Researcher: The target is bovine RNA polymerase II subunit A C-terminal domain phosphatase SSU72 like protein 3: IPRLERLQECRDHFEVIFTCVESVYDRVVEELWVREQETFQPVHVINVDMADNAEDATLGSLIICELCERLQQAGNLEDSLVQVLLAAERKTGKSFLHTVCFY

The starting nanobody, numbered sequentially like the target, is: QVQLQESGGGLVQPGGSLRLSCSASGSGFVFLLMGWYRQALGKQRELVANIRRNGKANYIDSVKGRFTISRDNAKNMVYLQMNSLKPEDTAVYFCNAVASSGDTPRNSHMYWGQGTQVTVSS

Predicted structure:
């Protein structure tokens, strides 16, 4: 069964989209980039890859929750997002994908 | 390493004009989107205009017809011509870019300049 998931974890911001499979990430990014901008608001698409097993899915979900908390605590998302992602990469050993799109 | 540097801000009377410039540098980077945001005292930072590499520009409604964004891809420069300035245009204007190490946005990040003050007052 394909693992094509899109997760949005930030309660205070609809500007962040989390994906857990790179192919879903690629499709979301491609769709947003070809689309005409309507709101001119940035949206951050972040992929935290999760393998098809319960252990990795649990780890990925915890990582996303922590990322959402860190991003909500930052006073200015646009200034701090890259540093939050770098810190999470160092802590977890995972490599994240991140792209800024507009819709 | 991407660095953005703004210039052209200043004090101007209502109805006046200013031209903002921003130089983007970063070896091996492609600047997919360049633009300007502004932040008035006590307000949230807001988009003003952006422009894609192909020259397609977008503006918020309050500046349409008064502001013109343009870019020079060879020099990685973006410009904002601001005409018919109003007191409500008073803000710090930030150069902004979305850049990646390739022609696709698969792994791209948003970068900011230090900001340049624009003050419109009599």
């Amino acid at each position: 069964i394909p693992r094509l998931e899109r997760l949005q974890e930030c309660r205070d911001h609809f500007e962040v989209i989390f994906t857990c499979v790179e192919s879903v990430y690629d499709r979301v990014v491609e769709e947003l980039w070809v689309r005409e901008q309507e709101t001119f608001q940035p949206v951050h698409v972040i992929n935290v890859d999760m393998a098809d097993n319960a252990e990795d899915a649990t780890l990925g979900s915890l990582i996303i929750c922590e990322l959402c908390e860190r991003l909500q605590q930052a006073g200015n998302l646009e200034d701090s997002l890259v540093q939050v992602l770098l810190a999470a990469e160092r802590k977890t050993g995972k490599s994240f994908l991140h792209t800024v799109c507009f819709y | 390493q991407v660095q953005l540097q703004e210039s052209g801000g200043g004090l101007v009377q209502p109805g006046g004009s200013l031209r903002l410039s921003c130089s983007a540098s970063g070896s091996g980077f492609v600047f997919l989107l360049m633009g300007w945001y502004r932040q008035a005292l006590g307000k949230q930072r807001e988009l003003v205009a952006n422009i894609r590499r192909n020259g397609k520009a977008n503006y918020i409604d309050s500046v349409k017809g008064r502001f013109t964004i343009s870019r020079d891809n060879a020099k990685n420069m973006v410009y904002l011509q601001m005409n018919s300035l109003k007191p409500e245009d008073t803000a710090v204007y930030f150069c902004n870019a979305v850049a990646s190490s390739g022609d696709t946005p698969r792994n791209s990040h948003m970068y900011w300049g230090q900001g340049t003050q624009v003050t419109v007052s009599s």

Modeller: All structures and outcomes here are computed, not measured in an assay.

Researcher: Does swapping nanobody Leu33 to Met, in CDR1, improve affinity?

Modeller: Yes, predicted affinity improves. The starting design has no reliable pose, whereas Met33 settles against target Phe102. Its flexible, unbranched side chain may fit that ring better. This variant becomes the incumbent.

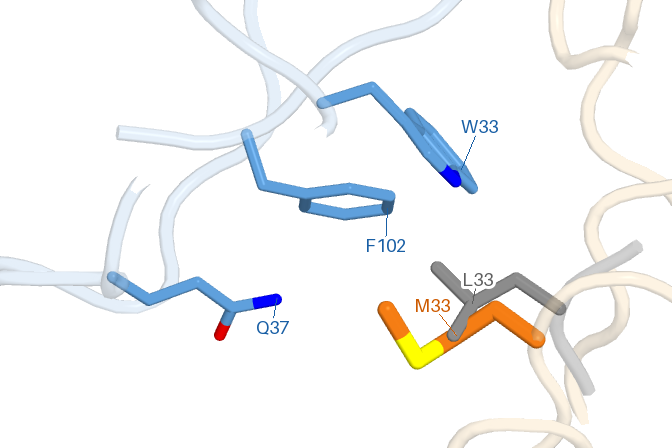
Leu33 to Met near target Trp33, Gln37 and Phe102, with the old side chain gray, the new one orange and target residues blue. The close-ups each come from a single predicted structure, whose polar contacts are dashed; only those that persist from model to model count as bonds in the text.

Researcher: Characterise the outcome of Arg106 to Thr with Asn107 to Asp, in CDR3.

Modeller: Severely impaired binding is predicted, with no dependable pose. In the incumbent, Arg106 forms salt bridges with target Glu22 and Asp26 and lies against Tyr25, while Asn107 has a backbone hydrogen bond with target Thr99. Removing a positive charge and adding a negative one probably suits this acidic patch poorly.

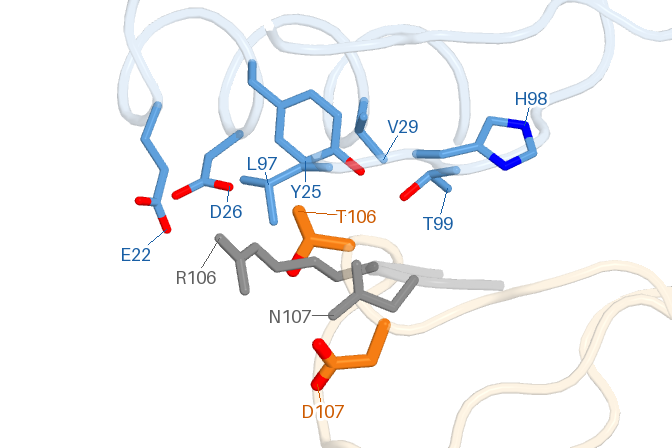
Arg106 to Thr and Asn107 to Asp near target Glu22, Asp26 and Thr99.

Researcher: What follows from Arg53 to Leu, in CDR2?

Modeller: Decline, in predicted binding. The pose becomes uncertain, although Arg53 has no lasting contact with the target, so the contacts don't explain it.

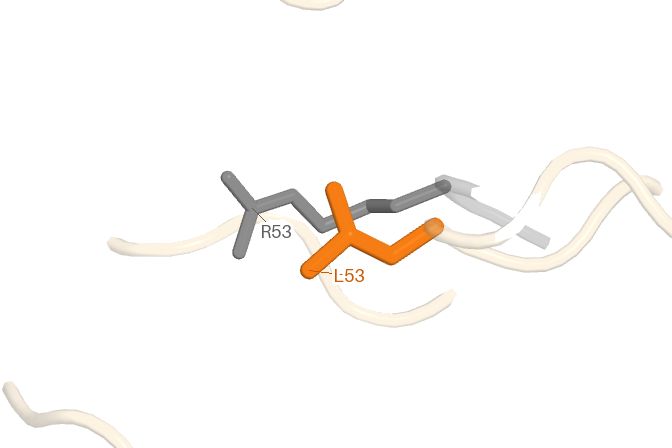
Arg53 to Leu, with no target residue close enough to draw.

Researcher: Does Arg106 to His reduce the nanobody's hold?

Modeller: Yes, the modelled hold is reduced, and no clear pose emerges. Histidine is shorter and mostly neutral, so it probably cannot replace the salt bridges to target Glu22 and Asp26.

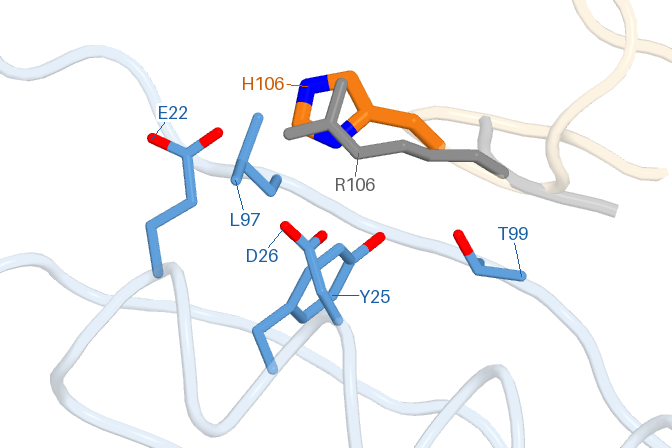
Arg106 to His near target Glu22, Tyr25 and Asp26.

Researcher: Does Ser101 to Ala with Asn107 to Val, in CDR3, improve affinity?

Modeller: Yes, predicted affinity rises greatly, making this the incumbent. Position 101 has no stable target contact either way. Val107 gives up the asparagine's backbone hydrogen bond and only grazes target Leu97, His98 and Thr99.

The neighbours rearrange, though. Nanobody Pro105 gains a backbone hydrogen bond with target Thr99, Arg106 trades packing on target Tyr25 for a backbone hydrogen bond, and Ser108 shifts its backbone pairing from target Val100 to His98. Nanobody Val98 leaves target Trp33. The loop may sit better along the target's strand, but neither swap can be credited alone.

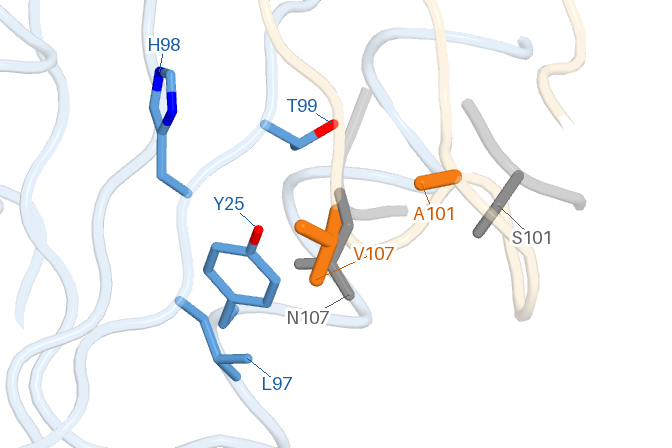
Asn107 to Val and Ser101 to Ala, with target Tyr25, Leu97, His98 and Thr99.

Researcher: Characterise Asn50 to Tyr with Tyr59 to Thr, in CDR2.

Modeller: Predicted binding is badly impaired. Asn50 hydrogen-bonds to the backbone of target Phe40, whereas Tyr50 just rests against that residue. Position 59 merely brushes Phe40 before and after. The lost bond is a plausible cause, though the swaps aren't separated.

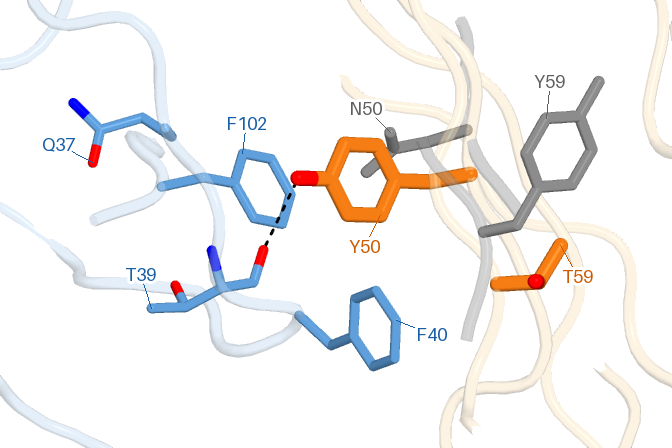
Asn50 to Tyr and Tyr59 to Thr around target Phe40.

Researcher: Briefly, what is the consequence of Arg106 to Gln?

Modeller: A steep predicted decline, without a settled pose. Glutamine can hydrogen-bond but has no charge to offer target Glu22 and Asp26, suggesting that polarity alone is insufficient.

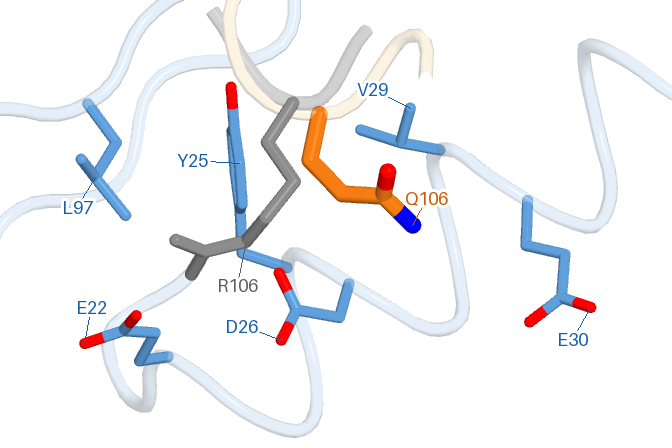
Arg106 to Gln near target Glu22, Tyr25 and Asp26.

Researcher: Does Leu32 to Trp, in CDR1, with Asn58 to Ser, in CDR2, loosen the hold?

Modeller: Yes, the computed hold is much weaker. Leu32 sits against target Trp33, but its replacement finds no lasting contact. Nanobody Arg52 also loses its packing and hydrogen bond there. Ser58 still meets target Phe40, as Asn58 does, and nanobody His109 gains packing on target His98. The bulky new ring may disrupt the fit around target Trp33.

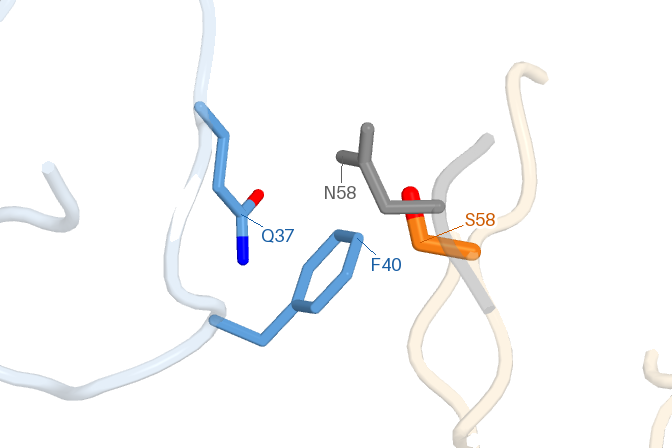
Asn58 to Ser near target Gln37 and Phe40.

Researcher: Does Met33 to Ile with Arg52 to Met, in CDR2, raise affinity?

Modeller: No, predicted affinity drops sharply. Ile33 keeps target Phe102 and adds target Trp33. However, Arg52 lies against that tryptophan and hydrogen-bonds to its backbone, while Met52 only skims target Gln37. Methionine's side chain cannot donate that bond, which may be the main cost.

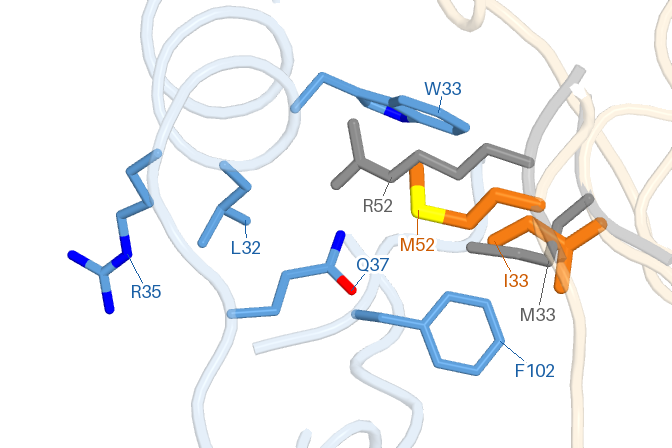
Met33 to Ile and Arg52 to Met near target Trp33, Gln37 and Phe102.

Researcher: Characterise Arg52 to Tyr with Pro105 to Gly, in CDR3.

Modeller: Heavily impaired binding is predicted, and the pose is unresolved. The incumbent uses Arg52 to grip target Trp33 and Pro105 for a backbone hydrogen bond with target Thr99. Tyrosine may not reproduce that grip, and glycine may slacken the loop.

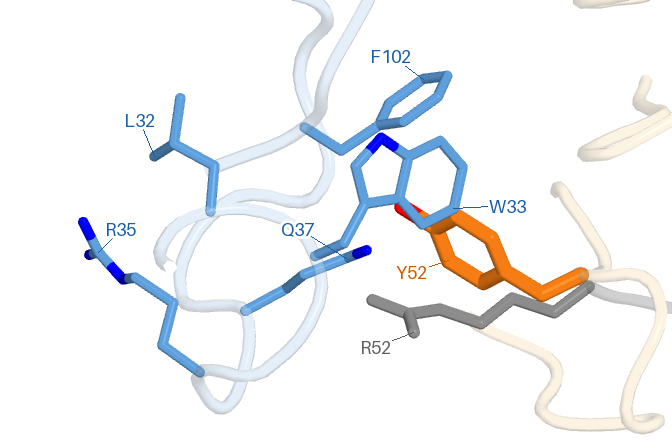
Arg52 to Tyr, laid onto the earlier design's pose, near target Trp33 and Gln37.

Researcher: In brief, what follows from Arg106 to Ser with Ser108 to Ile?

Modeller: A large predicted decline. The incumbent's Arg106 salt bridges disappear, as do Ser108's hydrogen bonds with target His98, Thr99 and Val100. The nanobody adopts a different pose: Ser106 pairs backbones with target Cys20 and touches Val24, while Ile108 pairs with target Phe18 and touches Cys20 and Ile64. These contacts apparently don't compensate.

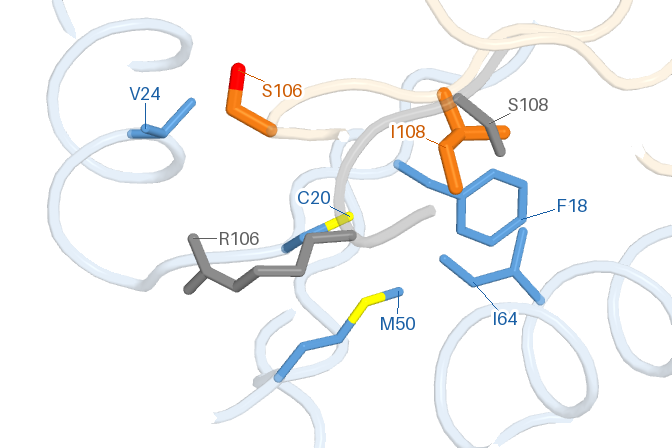
Arg106 to Ser and Ser108 to Ile, with the old binder laid onto the new pose, near target Phe18, Cys20, Val24 and Ile64.

Researcher: Does Arg106 to Val weaken the hold?

Modeller: Yes, the predicted hold is greatly reduced, with no trustworthy pose. Short, nonpolar valine offers neither the reach nor the charge that arginine brings to target Glu22 and Asp26.

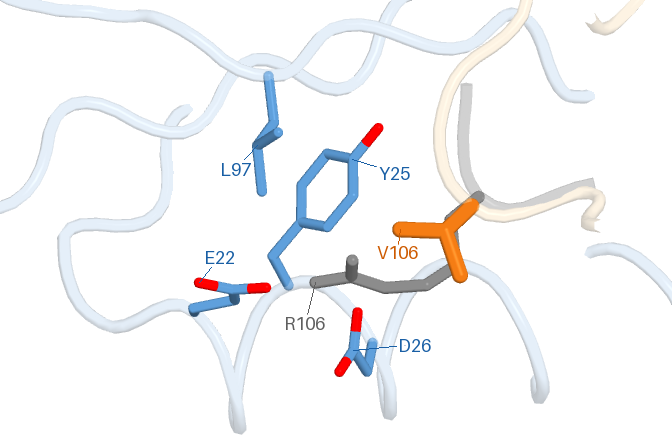
Arg106 to Val near target Glu22, Tyr25 and Asp26.

Researcher: Does Asn58 to Ile with Arg106 to Tyr improve affinity?

Modeller: No, predicted affinity falls steeply, and the placement is uncertain. Asn58 no longer has a defined seat on target Phe40, and tyrosine cannot form Arg106's salt bridges. Given the single swaps at 106, that loss could suffice, so this says little about Ile58.

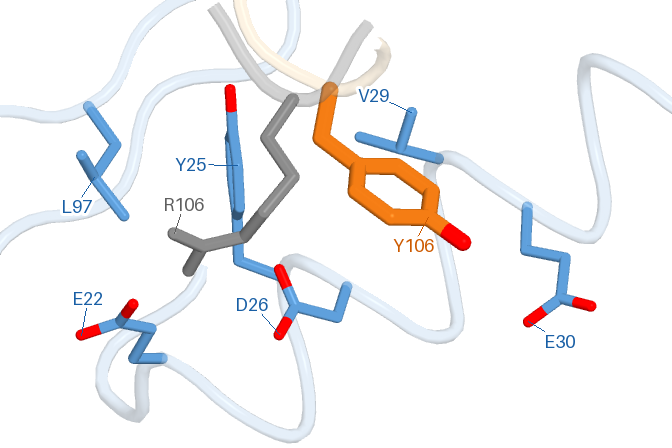
Arg106 to Tyr near target Glu22, Tyr25 and Asp26.

Researcher: Characterise Gly102 to Thr with His109 to Trp, in CDR3.

Modeller: Improved binding is predicted, and this becomes the incumbent. Position 102 makes no consistent target contact in either form. His109 hydrogen-bonds to target His98, whereas Trp109 spreads across target Val82, Leu85 and His98. Covering that largely hydrophobic patch plausibly helps, though Thr102 may contribute.

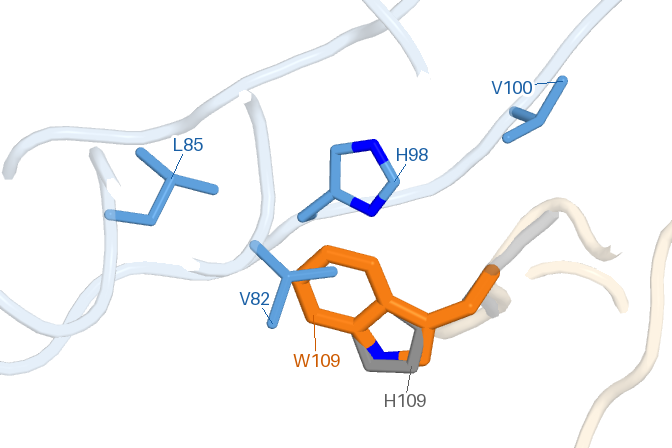
His109 to Trp near target Val82, Leu85, His98 and Val100.

Researcher: What comes of Arg52 to Val with Trp109 to Leu?

Modeller: Decline, as modelled. Val52 loses arginine's hydrogen bond and only just reaches target Trp33. Leu109 retains target Val82 but not Leu85 or His98. Nanobody Met110 picks up target Phe102, yet both smaller side chains cover less, and either could be responsible.

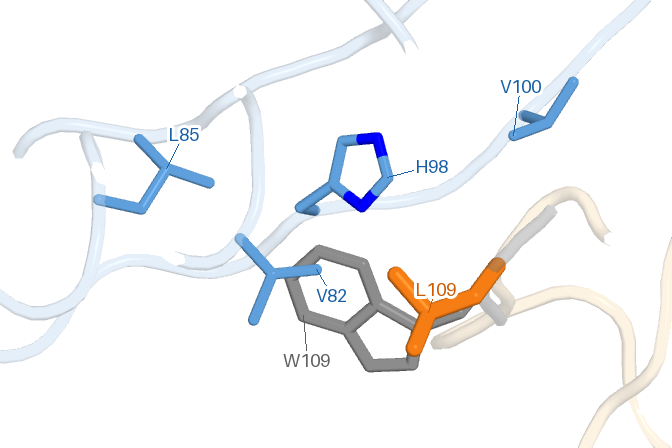
Trp109 to Leu near target Val82, Leu85, His98 and Val100.

Researcher: Does Lys56 to Leu, in CDR2, with Pro105 to Val reduce the hold?

Modeller: No, the predicted hold is about the same, so the incumbent stays. Leu56 loses lysine's salt bridge with target Glu36. Val105 preserves proline's packing on target Val29 and Trp33 and the backbone hydrogen bond with Thr99, while nanobody Arg106 adds packing on target Glu22. That salt bridge may be dispensable, or its loss offset.

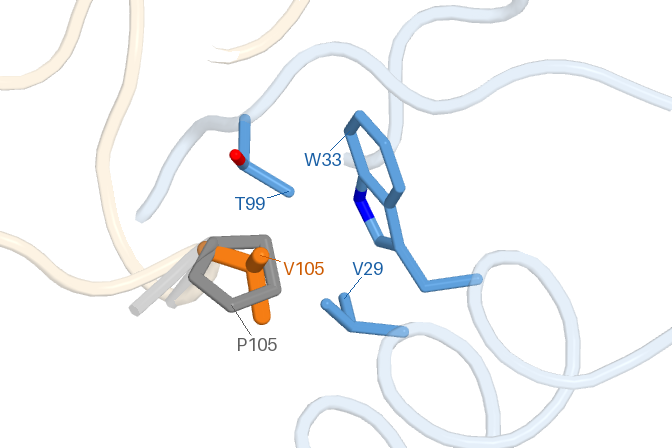
Pro105 to Val near target Val29, Trp33 and Thr99.

Researcher: Does Asn58 to Ile with Ser108 to Tyr improve affinity?

Modeller: No, predicted affinity drops heavily, leaving no convincing pose. In the incumbent, Asn58 hydrogen-bonds to target Gln37 and rests on Phe40, while Ser108 bonds along target His98, Thr99 and Val100. Isoleucine lacks the amide, and tyrosine is probably too large for serine's place against the strand.

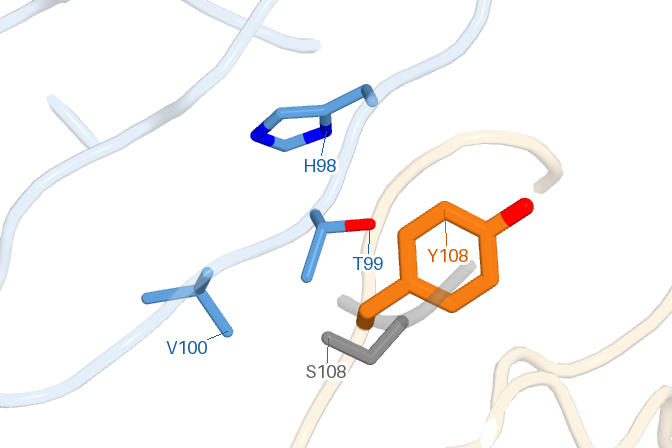
Ser108 to Tyr near target His98, Thr99 and Val100.

Researcher: Which design is best overall?

Modeller: The one carrying Leu33 to Met, Ser101 to Ala, Gly102 to Thr, Asn107 to Val and His109 to Trp. It has a confidently modelled interface and far better predicted binding than the start: QVQLQESGGGLVQPGGSLRLSCSASGSGFVFLMMGWYRQALGKQRELVANIRRNGKANYIDSVKGRFTISRDNAKNMVYLQMNSLKPEDTAVYFCNAVASATDTPRVSWMYWGQGTQVTVSS

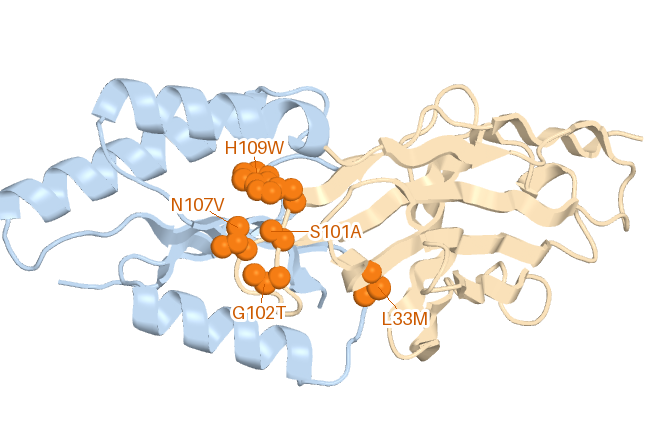
The final complex, with the target pale blue, the binder pale orange and side chains that differ from the start as orange spheres.

Researcher: What does this target want from a binder?

Modeller: The predictions most clearly favor a long, positive side chain, arginine at nanobody 106, facing target Glu22 and Asp26. They also favor CDR3 bonding along target His98 to Val100, with a small polar serine at 108 and proline or valine at 105.

Nonpolar surfaces seem to want matching cover: Met33 on target Phe102, Leu32 on target Trp33, and a broad aromatic at 109 over target Val82 and Leu85. In CDR2, the favored design keeps Arg52, Asn50 and Asn58, hydrogen-bonding partners for target Trp33, Phe40 and Gln37. Untested contacts add support, including nanobody Arg45, Met110 and Trp112 around target Glu78.

The predictions argue against replacing Arg106, or assuming that a residue without contacts, like Arg53, is free to change. From paired swaps, and so less firmly, they discourage replacing Arg52 or adding bulk at 32, 50 or 108.